# Side-chain requirements of a minibinder against PhnF

The binder covers an elongated surface of PhnF, a bacterial transcriptional regulator of phosphonate metabolism. At one end, a target helix presents a phenylalanine among charged residues. Strands and loops offer backbone groups and small nonpolar patches across the middle, and a helical segment near the C-terminus completes the site. The 77-residue minibinder lays two helices along this surface.

Target sequence: MQLYMDIAKQLEQEVQSQFKVGEFLPSESRLADRFDVNRHTVRRAIDELVFCGLIERQQGRGNQVIRQPYAYPLNQGAHFTHNLTKQGYMPRCEVLSRQLISASEHLAKVLNIKLNAQVIKLTTLRVIDGLPCSLIEHFLPNTEWWGPLQHFESGSLHQYIHQQLDTDLTRQSTKLRSRMPNRQERKQLKLSENIPLIIFRTVNVASQTNQVMEYSCSYTRSDMIEIVLEH

Starting binder sequence: NPYAPILIRLVRQMSAVLEEMEAIRERVYASDDEEERARLFARYKELRAELSALEAQFQYYFDLWWEEEERERRRRS

Computed backbone of the complex, before any changes:
């Protein structure tokens, strides 16, 4: 747990909802009093907002809001399992969890469903030659798939959906981001060092209807991308 | 796929930028020198802009890579 990260998250939410570009945050001293923490903790929290481009330190003037938080994700879609198999690698898909969740505002917008509608969240780990290389979160709005997906244990999810659920998925969009991994991602990917991630966020639609059937977020080790793209 | 080498080069460039950005973050947290911190933040801002430009290039070629993968898949079906 890092206290300054909690403060940074709360300040980010306040910047989104309570401040306009050009306005200044309260002084670091006032924020320290408000959060009941020392000034160095607030400074680190504000440093995080500067690093992500929301705040700029204006020498002698304070901490100015320069951008609202980015509200919408990039999407990524890749049939990495299929491509690697064509190149002779033996990728393995491990299902880490299966959950029914309520759609947040963001997820509801991406999936074109109502706020708080139930969504299947399937979390998988892609392993190539025994090495975890990608963590993938699959958000599936068709809850009738919940029962059948309890039987999906490994292999290509999209092939399973095609063969067992009679649905062909087509990529509508993929958006890319890149960043360093957080602590949880390092643990789940068994990273011994801080290796950059390539993040793919994808919207997939049913081929015949163009209805959104999957939103996926893939967190891939940057040092493994060559195998996926060429092999 | 003719776009794979371009994407691999871009990933290596993005990774190098990210590693420098992380090193700068660590130096900022270790520094009490306000002039040094200001220089580090300025450099970080430059790197963030460079990363965004690289990400845009990756996005462009990734879409082309995907279209080529789809053409090859259809050619085989």
């Amino acid at each position: 747990m890092q206290l300054y990260m909690d403060i940074a998250k709360q300040l980010e939410q306040e910047v989104q909802s309570q401040f306009k570009v050009g306005e200044f945050l309260p002084s670091e001293s006032r924020l320290a009093d408000r959060f009941d923490v020392n000034r160095h903790t607030v400074r680190r929290a504000i440093d995080e907002l500067v690093f992500c481009g929301l705040i700029e330190r204006q020498q002698g003037r304070g901490n100015q809001v320069i951008r609202q938080p980015y509200a919408y994700p990039l999407n990524q879609g890749a049939h990495f399992t299929h491509n690697l198999t064509k190149q002779g690698y033996m990728p393995r898909c491990e299902v880490l969890s299966r959950q029914l969740i309520s759609a947040s505002e963001h997820l509801a917008k991406v999936l074109n469903i109502k706020l708080n509608a139930q969504v299947i969240k399937l979390t998988t780990l892609r392993v190539i030659d025994g090495l975890p290389c990608s963590l993938i979160e699959h958000f599936l709005p068709n809850t009738e798939w919940w029962g059948p997906l309890q039987h999906f244990e490994s292999g290509s999810l999209h092939q399973y959906i095609h063969q067992q659920l009679d649905t062909d998925l087509t990529r509508q969009s993929t958006k890319l981001r890149s960043r360093m991994p957080n602590r949880q991602e390092r643990k789940q990917l068994k990273l011994s060092e801080n290796i950059p991630l390539i993040i793919f966020r994808t919207v997939n639609v049913a081929s015949q209807t163009n209805q959104v059937m999957e939103y996926s977020c893939s967190y891939t080790r940057s040092d493994m991308i060559e195998i996926v793209l060429e092999h | 796929n003719p776009y794979a080498p371009i994407l691999i080069r871009l990933v290596r460039q993005m990774s190098a930028v990210l590693e420098e950005m992380e090193a700068i973050r660590e130096r900022v947290y270790a520094s009490d020198d306000e002039e040094e911190r200001a220089r580090l933040f300025a450099r970080y801002k430059e790197l963030r802009a460079e990363l965004s430009a690289l990400e845009a290039q990756f996005q462009y070629y990734f879409d082309l890579w995907w279209e080529e993968e789809e053409r090859e898949r259809r050619r085989r079906s």

All structures and binding changes described here are computed predictions for each variant, not measurements. Each design is made from the current lead, the best design so far, and compared with it.

## The central loops and the C-terminal patch

The first design carries S15E in helix 1, where the serine rests against target P196 and hydrogen bonds to target S222. Predicted binding is improved, and this design becomes the current lead. The glutamate keeps both interactions and also lies against S222, so its greater length probably lets it cover more of these loops without giving up the polar contact.

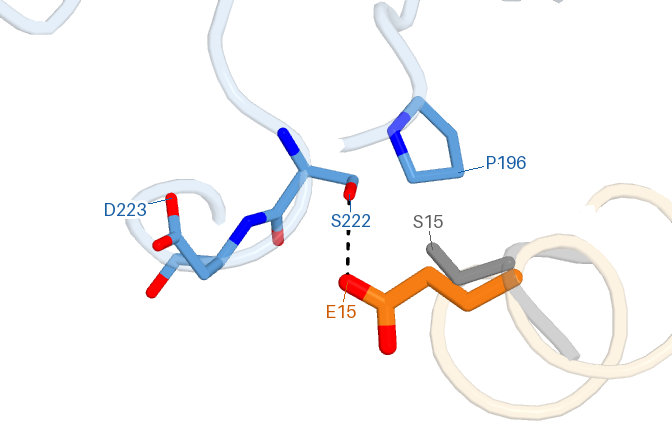
S15E beside target P196, S222 and D223, with the old side chain in gray, the new one in orange and target residues in blue. Each close-up shows one of several predicted models, with close polar atoms joined by dashes; the text follows the consensus of the predictions, so the two can differ.

A4N/I24V/F58A alters both helices. Binder A4 touches target L229, I24 has no lasting target contact, and F58 sits against target L176 and F200. Computed binding goes up, and all three mutations are carried forward. N4 still meets L229 and V24 remains off the interface, while A58 retains only L176. Binder W65 also loses a hydrogen bond to the L229 backbone. These contacts do not explain the gain, and no single mutation can be credited.

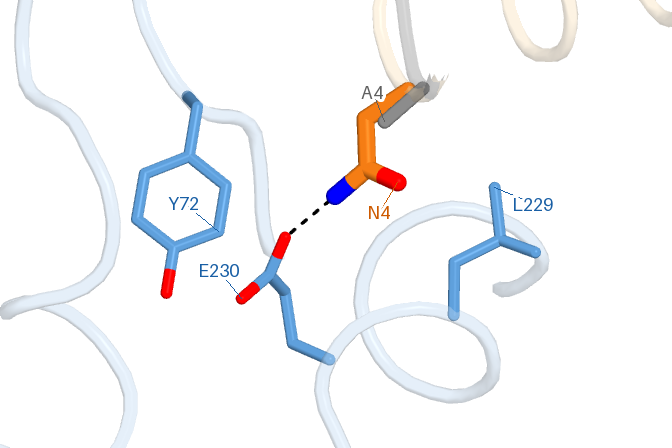
A4N with target Y72, L229 and E230.

In E15K/A58Y/W66D, the residues replaced contact target P196 and S222, L176, and R171, respectively. Predicted affinity falls sharply, and the current lead stands. The variant cannot be placed reliably on the target, so its contacts are unknown. Charge reversal at 15, added bulk at 58 and loss of the large ring at 66 could each contribute.

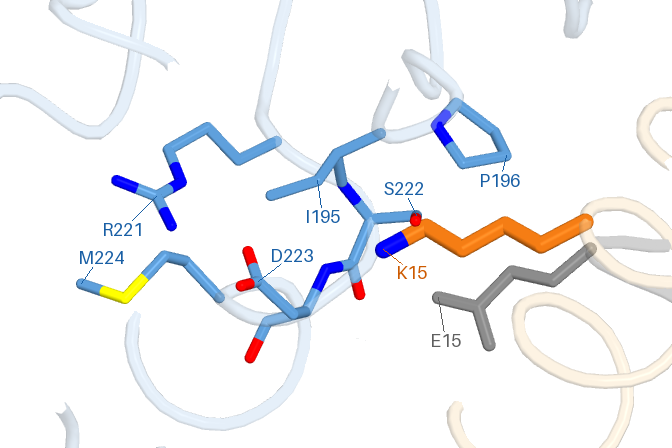
E15K, overlaid on the earlier design's pose, near target P196, R221, S222 and D223.

## The strand edge and its surroundings

N4T/L51K/Q59M changes binder N4, next to target L229, and L51, which grazes target S178. It also replaces Q59, which leans on target K175 and hydrogen bonds to the backbone of T174 and L176. The modelled interaction gets much weaker, and the design is set aside. T4 only brushes target E230, K51 gains a hydrogen bond to the S178 backbone, and M59 keeps just the K175 contact. Methionine cannot pair with a strand backbone as an amide does, which is a plausible cause, although it is not tested alone.

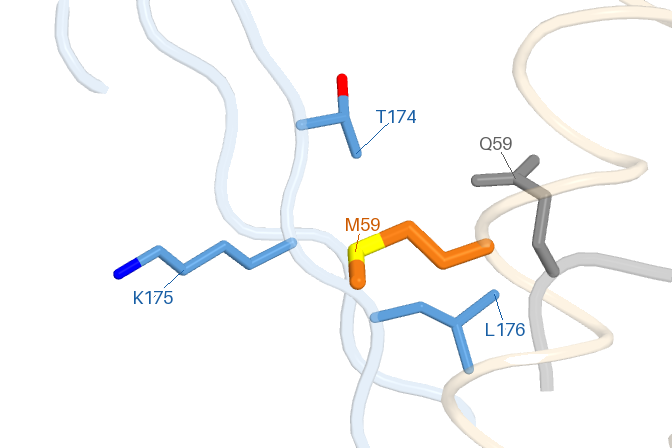
Q59M alongside target T174, K175 and L176.

E15Q/L18F/W65T neutralizes the glutamate beside target P196 and S222, enlarges the leucine against target S178, R179 and P196, and shrinks the tryptophan on target L229. Predicted binding is reduced, so none of these is kept. Q15 preserves the glutamate's contacts and F18 adds target M180, but T65 no longer reaches the target, and binder R12 loses a hydrogen bond to the S222 backbone. The losses may outweigh the added contact.

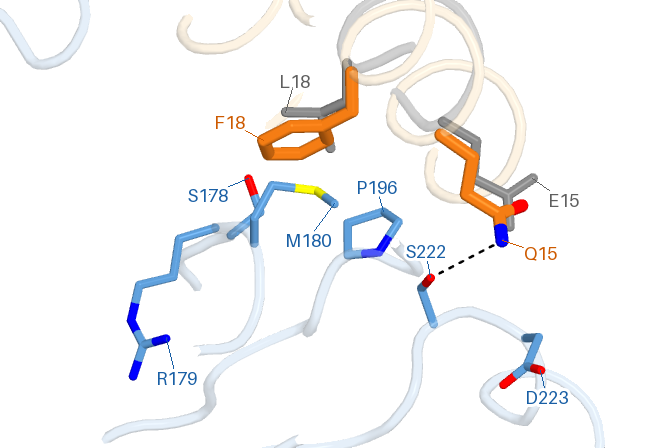
L18F and E15Q among target S178, R179, M180, P196 and S222.

E72Q lies toward the end of helix 2, where the glutamate makes no persistent contact with PhnF. Computed binding is essentially unchanged, and the current lead keeps E72. The glutamine is equally detached, suggesting that this charge matters little to the interface.

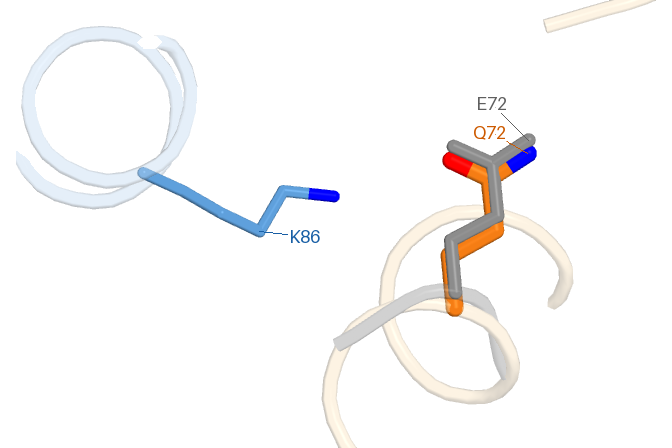
E72Q with target K86.

## The nonpolar patches and central strand

V11A shortens a helix 1 residue nestled among target I198, S222 and I225. The mutation is predicted to destabilize the complex greatly and is not retained. Alanine reaches only I225, and binder E15, one turn away, loses both its hydrogen bond and its packing with S222. The branched valine therefore appears to fill a largely nonpolar site while also seating the neighbouring part of the helix.

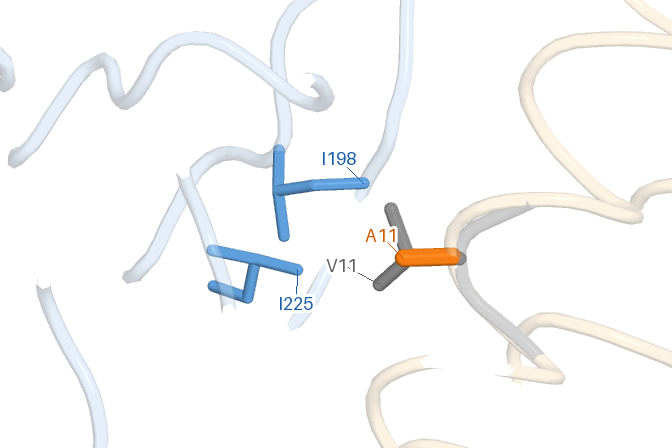
V11A facing target I198 and I225.

E55Y replaces a helix 2 glutamate that lies along target R177 and hydrogen bonds to both the backbone and the side chain of target S178. Predicted affinity drops steeply, and E55 stays. No dependable bound arrangement emerges for the variant. A likely reason is that a bulky phenol cannot reproduce the compact hydrogen bonding of a carboxylate.

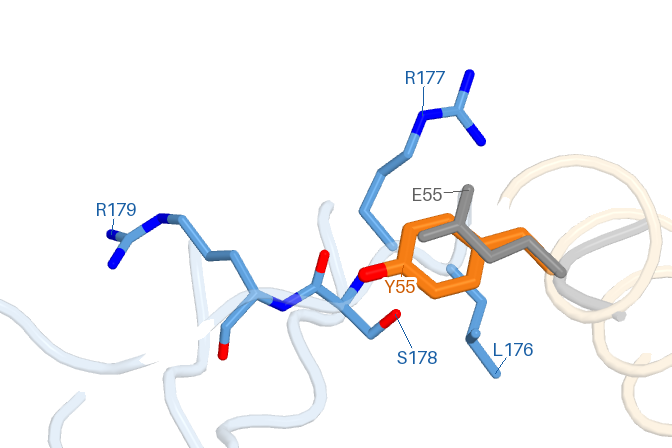
E55Y, overlaid on the earlier design's pose, with target L176, R177, S178 and R179.

I8A/E15V/A58F alters the binder residues that meet target E226, P196 and S222, and L176, respectively. Computed binding goes down by a wide margin, leaving the current lead in place. The binder shifts on the target: A8 still touches E226, F58 regains target F200, and binder E55 picks up L176. However, V15 keeps only P196, and binder R12 again loses its bond to the S222 backbone. Disruption around S222 may be responsible, though the three effects cannot be separated.

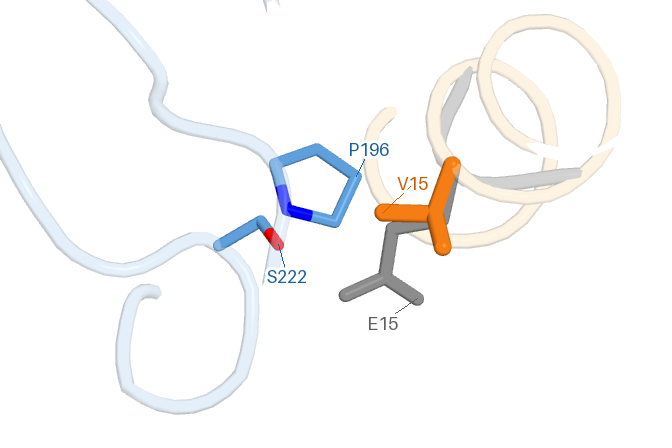
E15V next to target P196 and S222.

## The margins of the interface

E19L changes a helix 1 glutamate that has no regular partner on the target. The modelled interaction gets stronger, and L19 joins the current lead. The leucine makes glancing contacts with target M180, N194 and P196. A nonpolar side chain may suit this partly hydrophobic rim better than a carboxylate, although such light contacts support only a tentative explanation.

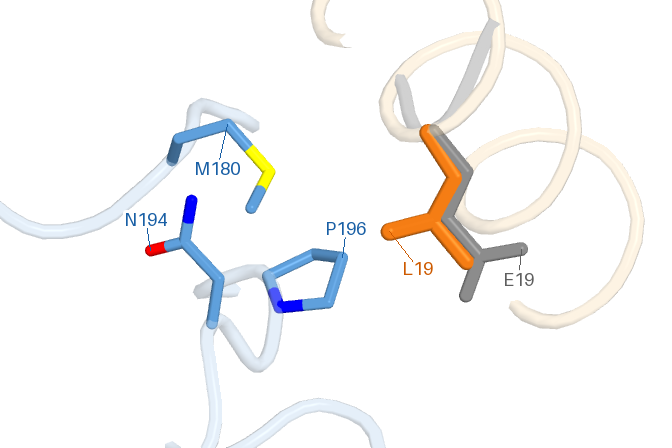
E19L near target M180, N194 and P196.

R76S removes a charge near the binder's C-terminus, where the arginine does not engage PhnF. Predicted affinity stays about level, and the mutation is not adopted. Serine makes no lasting contact either, consistent with a position outside the interface.

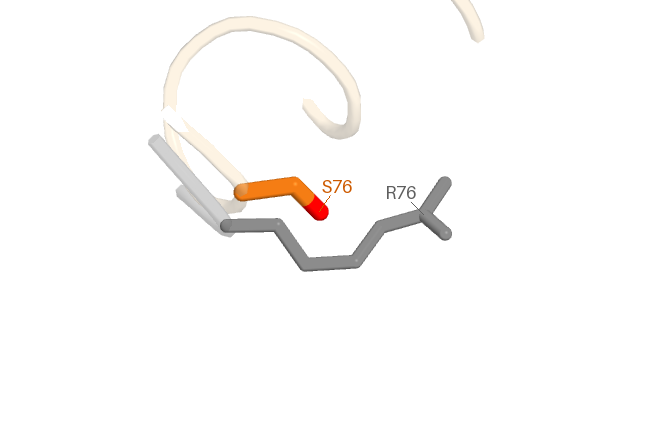
R76S, with no target residue close enough to be drawn.

L51F enlarges the binder leucine that skims target S178. Computed binding goes down, so the leucine remains. The new ring presses against S178 and binder E22 gains contact with target M180, but binder E55 loses its hydrogen bond to the S178 side chain. The added packing seems to displace a more valuable polar interaction.

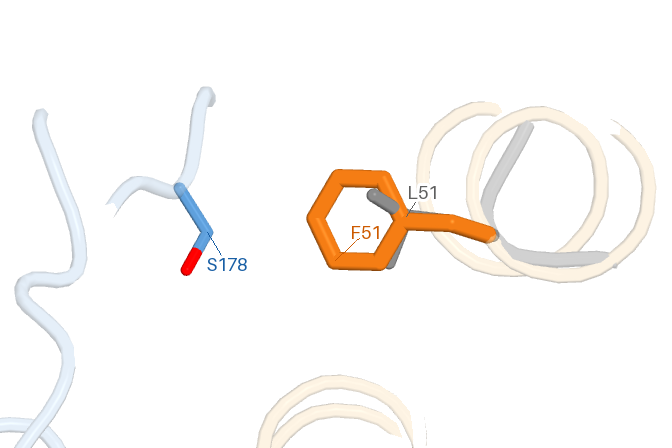
Binder mutation L51F beside target S178.

## The helical patch and its link to the centre

R25Y replaces an arginine that forms a salt bridge with target E48 and lies against target F51. Predicted binding is greatly reduced, and the arginine is kept. The variant's position on the target is too uncertain to assign contacts. Tyrosine could in principle meet the F51 ring, but it has no positive charge for E48, which may explain the loss.

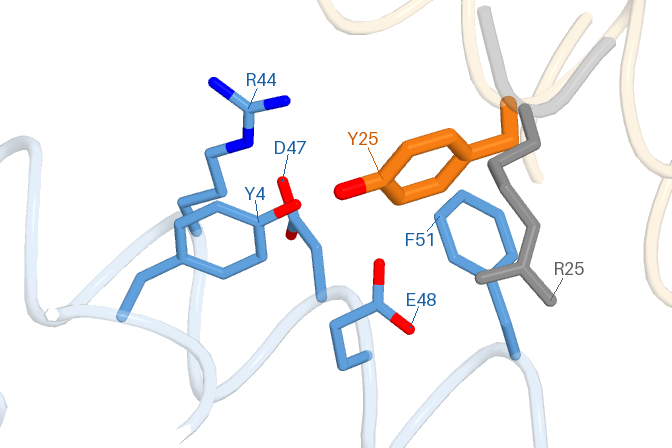
R25Y, overlaid on the earlier design's pose, with target R44, D47, E48 and F51.

E15Q/E22R/W65M changes binder E15, beside target P196 and S222, together with E22, in marginal contact with target M180 and N194, and W65, which covers target L229. The modelled interaction becomes far weaker, and the design is dropped. Q15 and R22 keep their predecessors' contacts, whereas M65 scarcely reaches L229. Binder R12 loses its bond to the S222 backbone, as in the earlier designs with glutamine or valine at 15. This pattern suggests that the charge of E15 helps orient R12, although other mutations accompany each case.

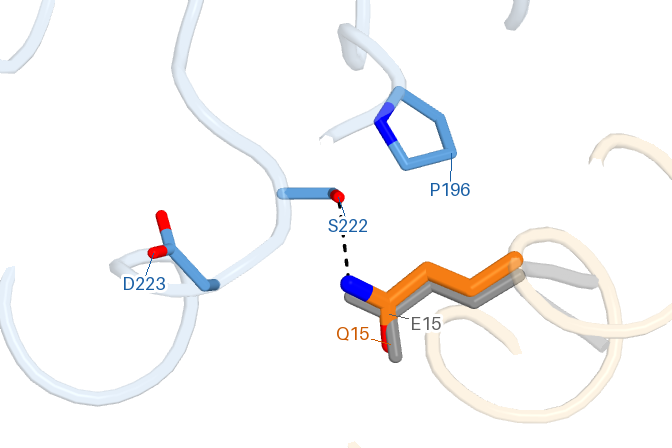
E15Q with target P196, S222 and D223.

Y29F/F41Y/Y60H alters three aromatic residues. Binder Y29 contacts target R44, D47 and F51 and hydrogen bonds to E48, binder F41 rests on target D47, V50 and F51, and Y60 has no stable contact. Predicted affinity rises, making this the current lead. F29 retains only F51, while Y41 hydrogen bonds to target D47 and R57 and lies against F51 and R57. H60 remains uninvolved. A hydroxyl may be more useful at 41 than at 29, but no variant isolates either change.

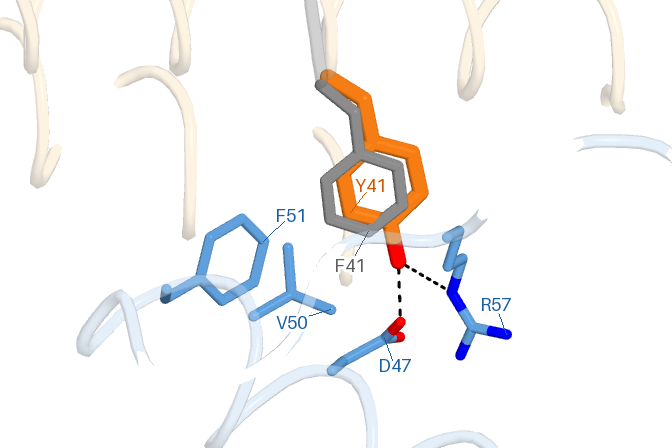
F41Y among target D47, V50, F51 and R57.

E55G removes the side chain that lies along target R177 and hydrogen bonds to target S178. It is predicted to destabilize the complex severely, and the current lead is retained. Glycine makes no lasting target contact and may also loosen the helix. Since both tyrosine and glycine fare badly here, the simplest inference is that the glutamate's hydrogen bonds are important.

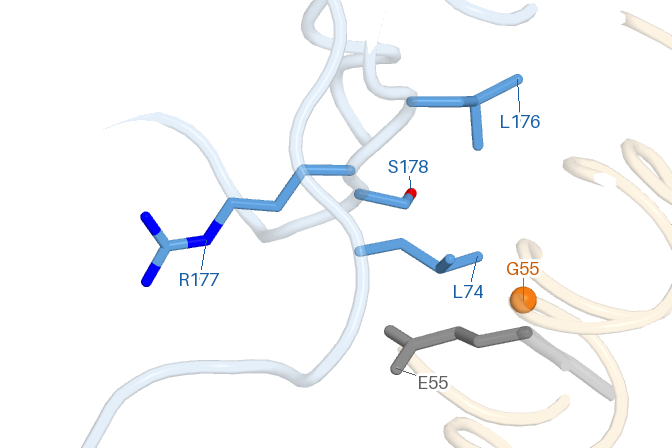
E55G with target L176, R177 and S178.

## The interface as a whole

The best design overall carries A4N/S15E/E19L/I24V/Y29F/F41Y/F58A/Y60H, and its predicted binding is much stronger than that of the starting binder.

Final binder sequence: NPYNPILIRLVRQMEAVLLEMEAVRERVFASDDEEERARLYARYKELRAELSALEAQAQHYFDLWWEEEERERRRRS

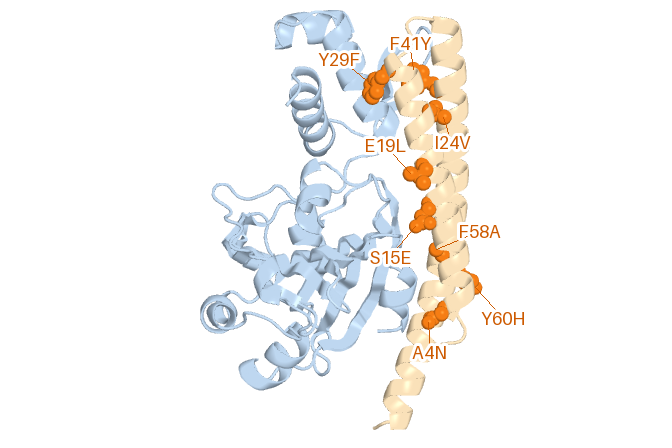
The final complex, with the target in pale blue, the binder in pale orange and side chains that differ from the start as orange spheres.

The predictions favor a binder anchored at several points along PhnF. Single mutations give the clearest support for a branched nonpolar valine at 11 against target I198 and I225, an arginine at 25 for target E48 and F51, and a glutamate at 55 bonded to target S178. They also favor glutamate over serine at 15, beside target S222, and leucine over glutamate at 19, near target M180 and P196.

With less certainty, the combined mutations point to a glutamine at 59 to pair with the target strand backbone, a tyrosine at 41 to reach target D47 and R57, and tryptophans at 65 and 66 over target L229 and R171. Alanine is accommodated at 58, and removing the charge at 72 or 76 has little computed effect.

The predictions disfavor shrinking position 11, replacing the charged anchors at 25 and 55, and crowding E55 with an aromatic ring at binder position 51. Designs that gain packing while losing hydrogen bonds to target S178 or S222 have weaker predicted binding, so the favored route is to add nonpolar contact only where those bonds remain intact.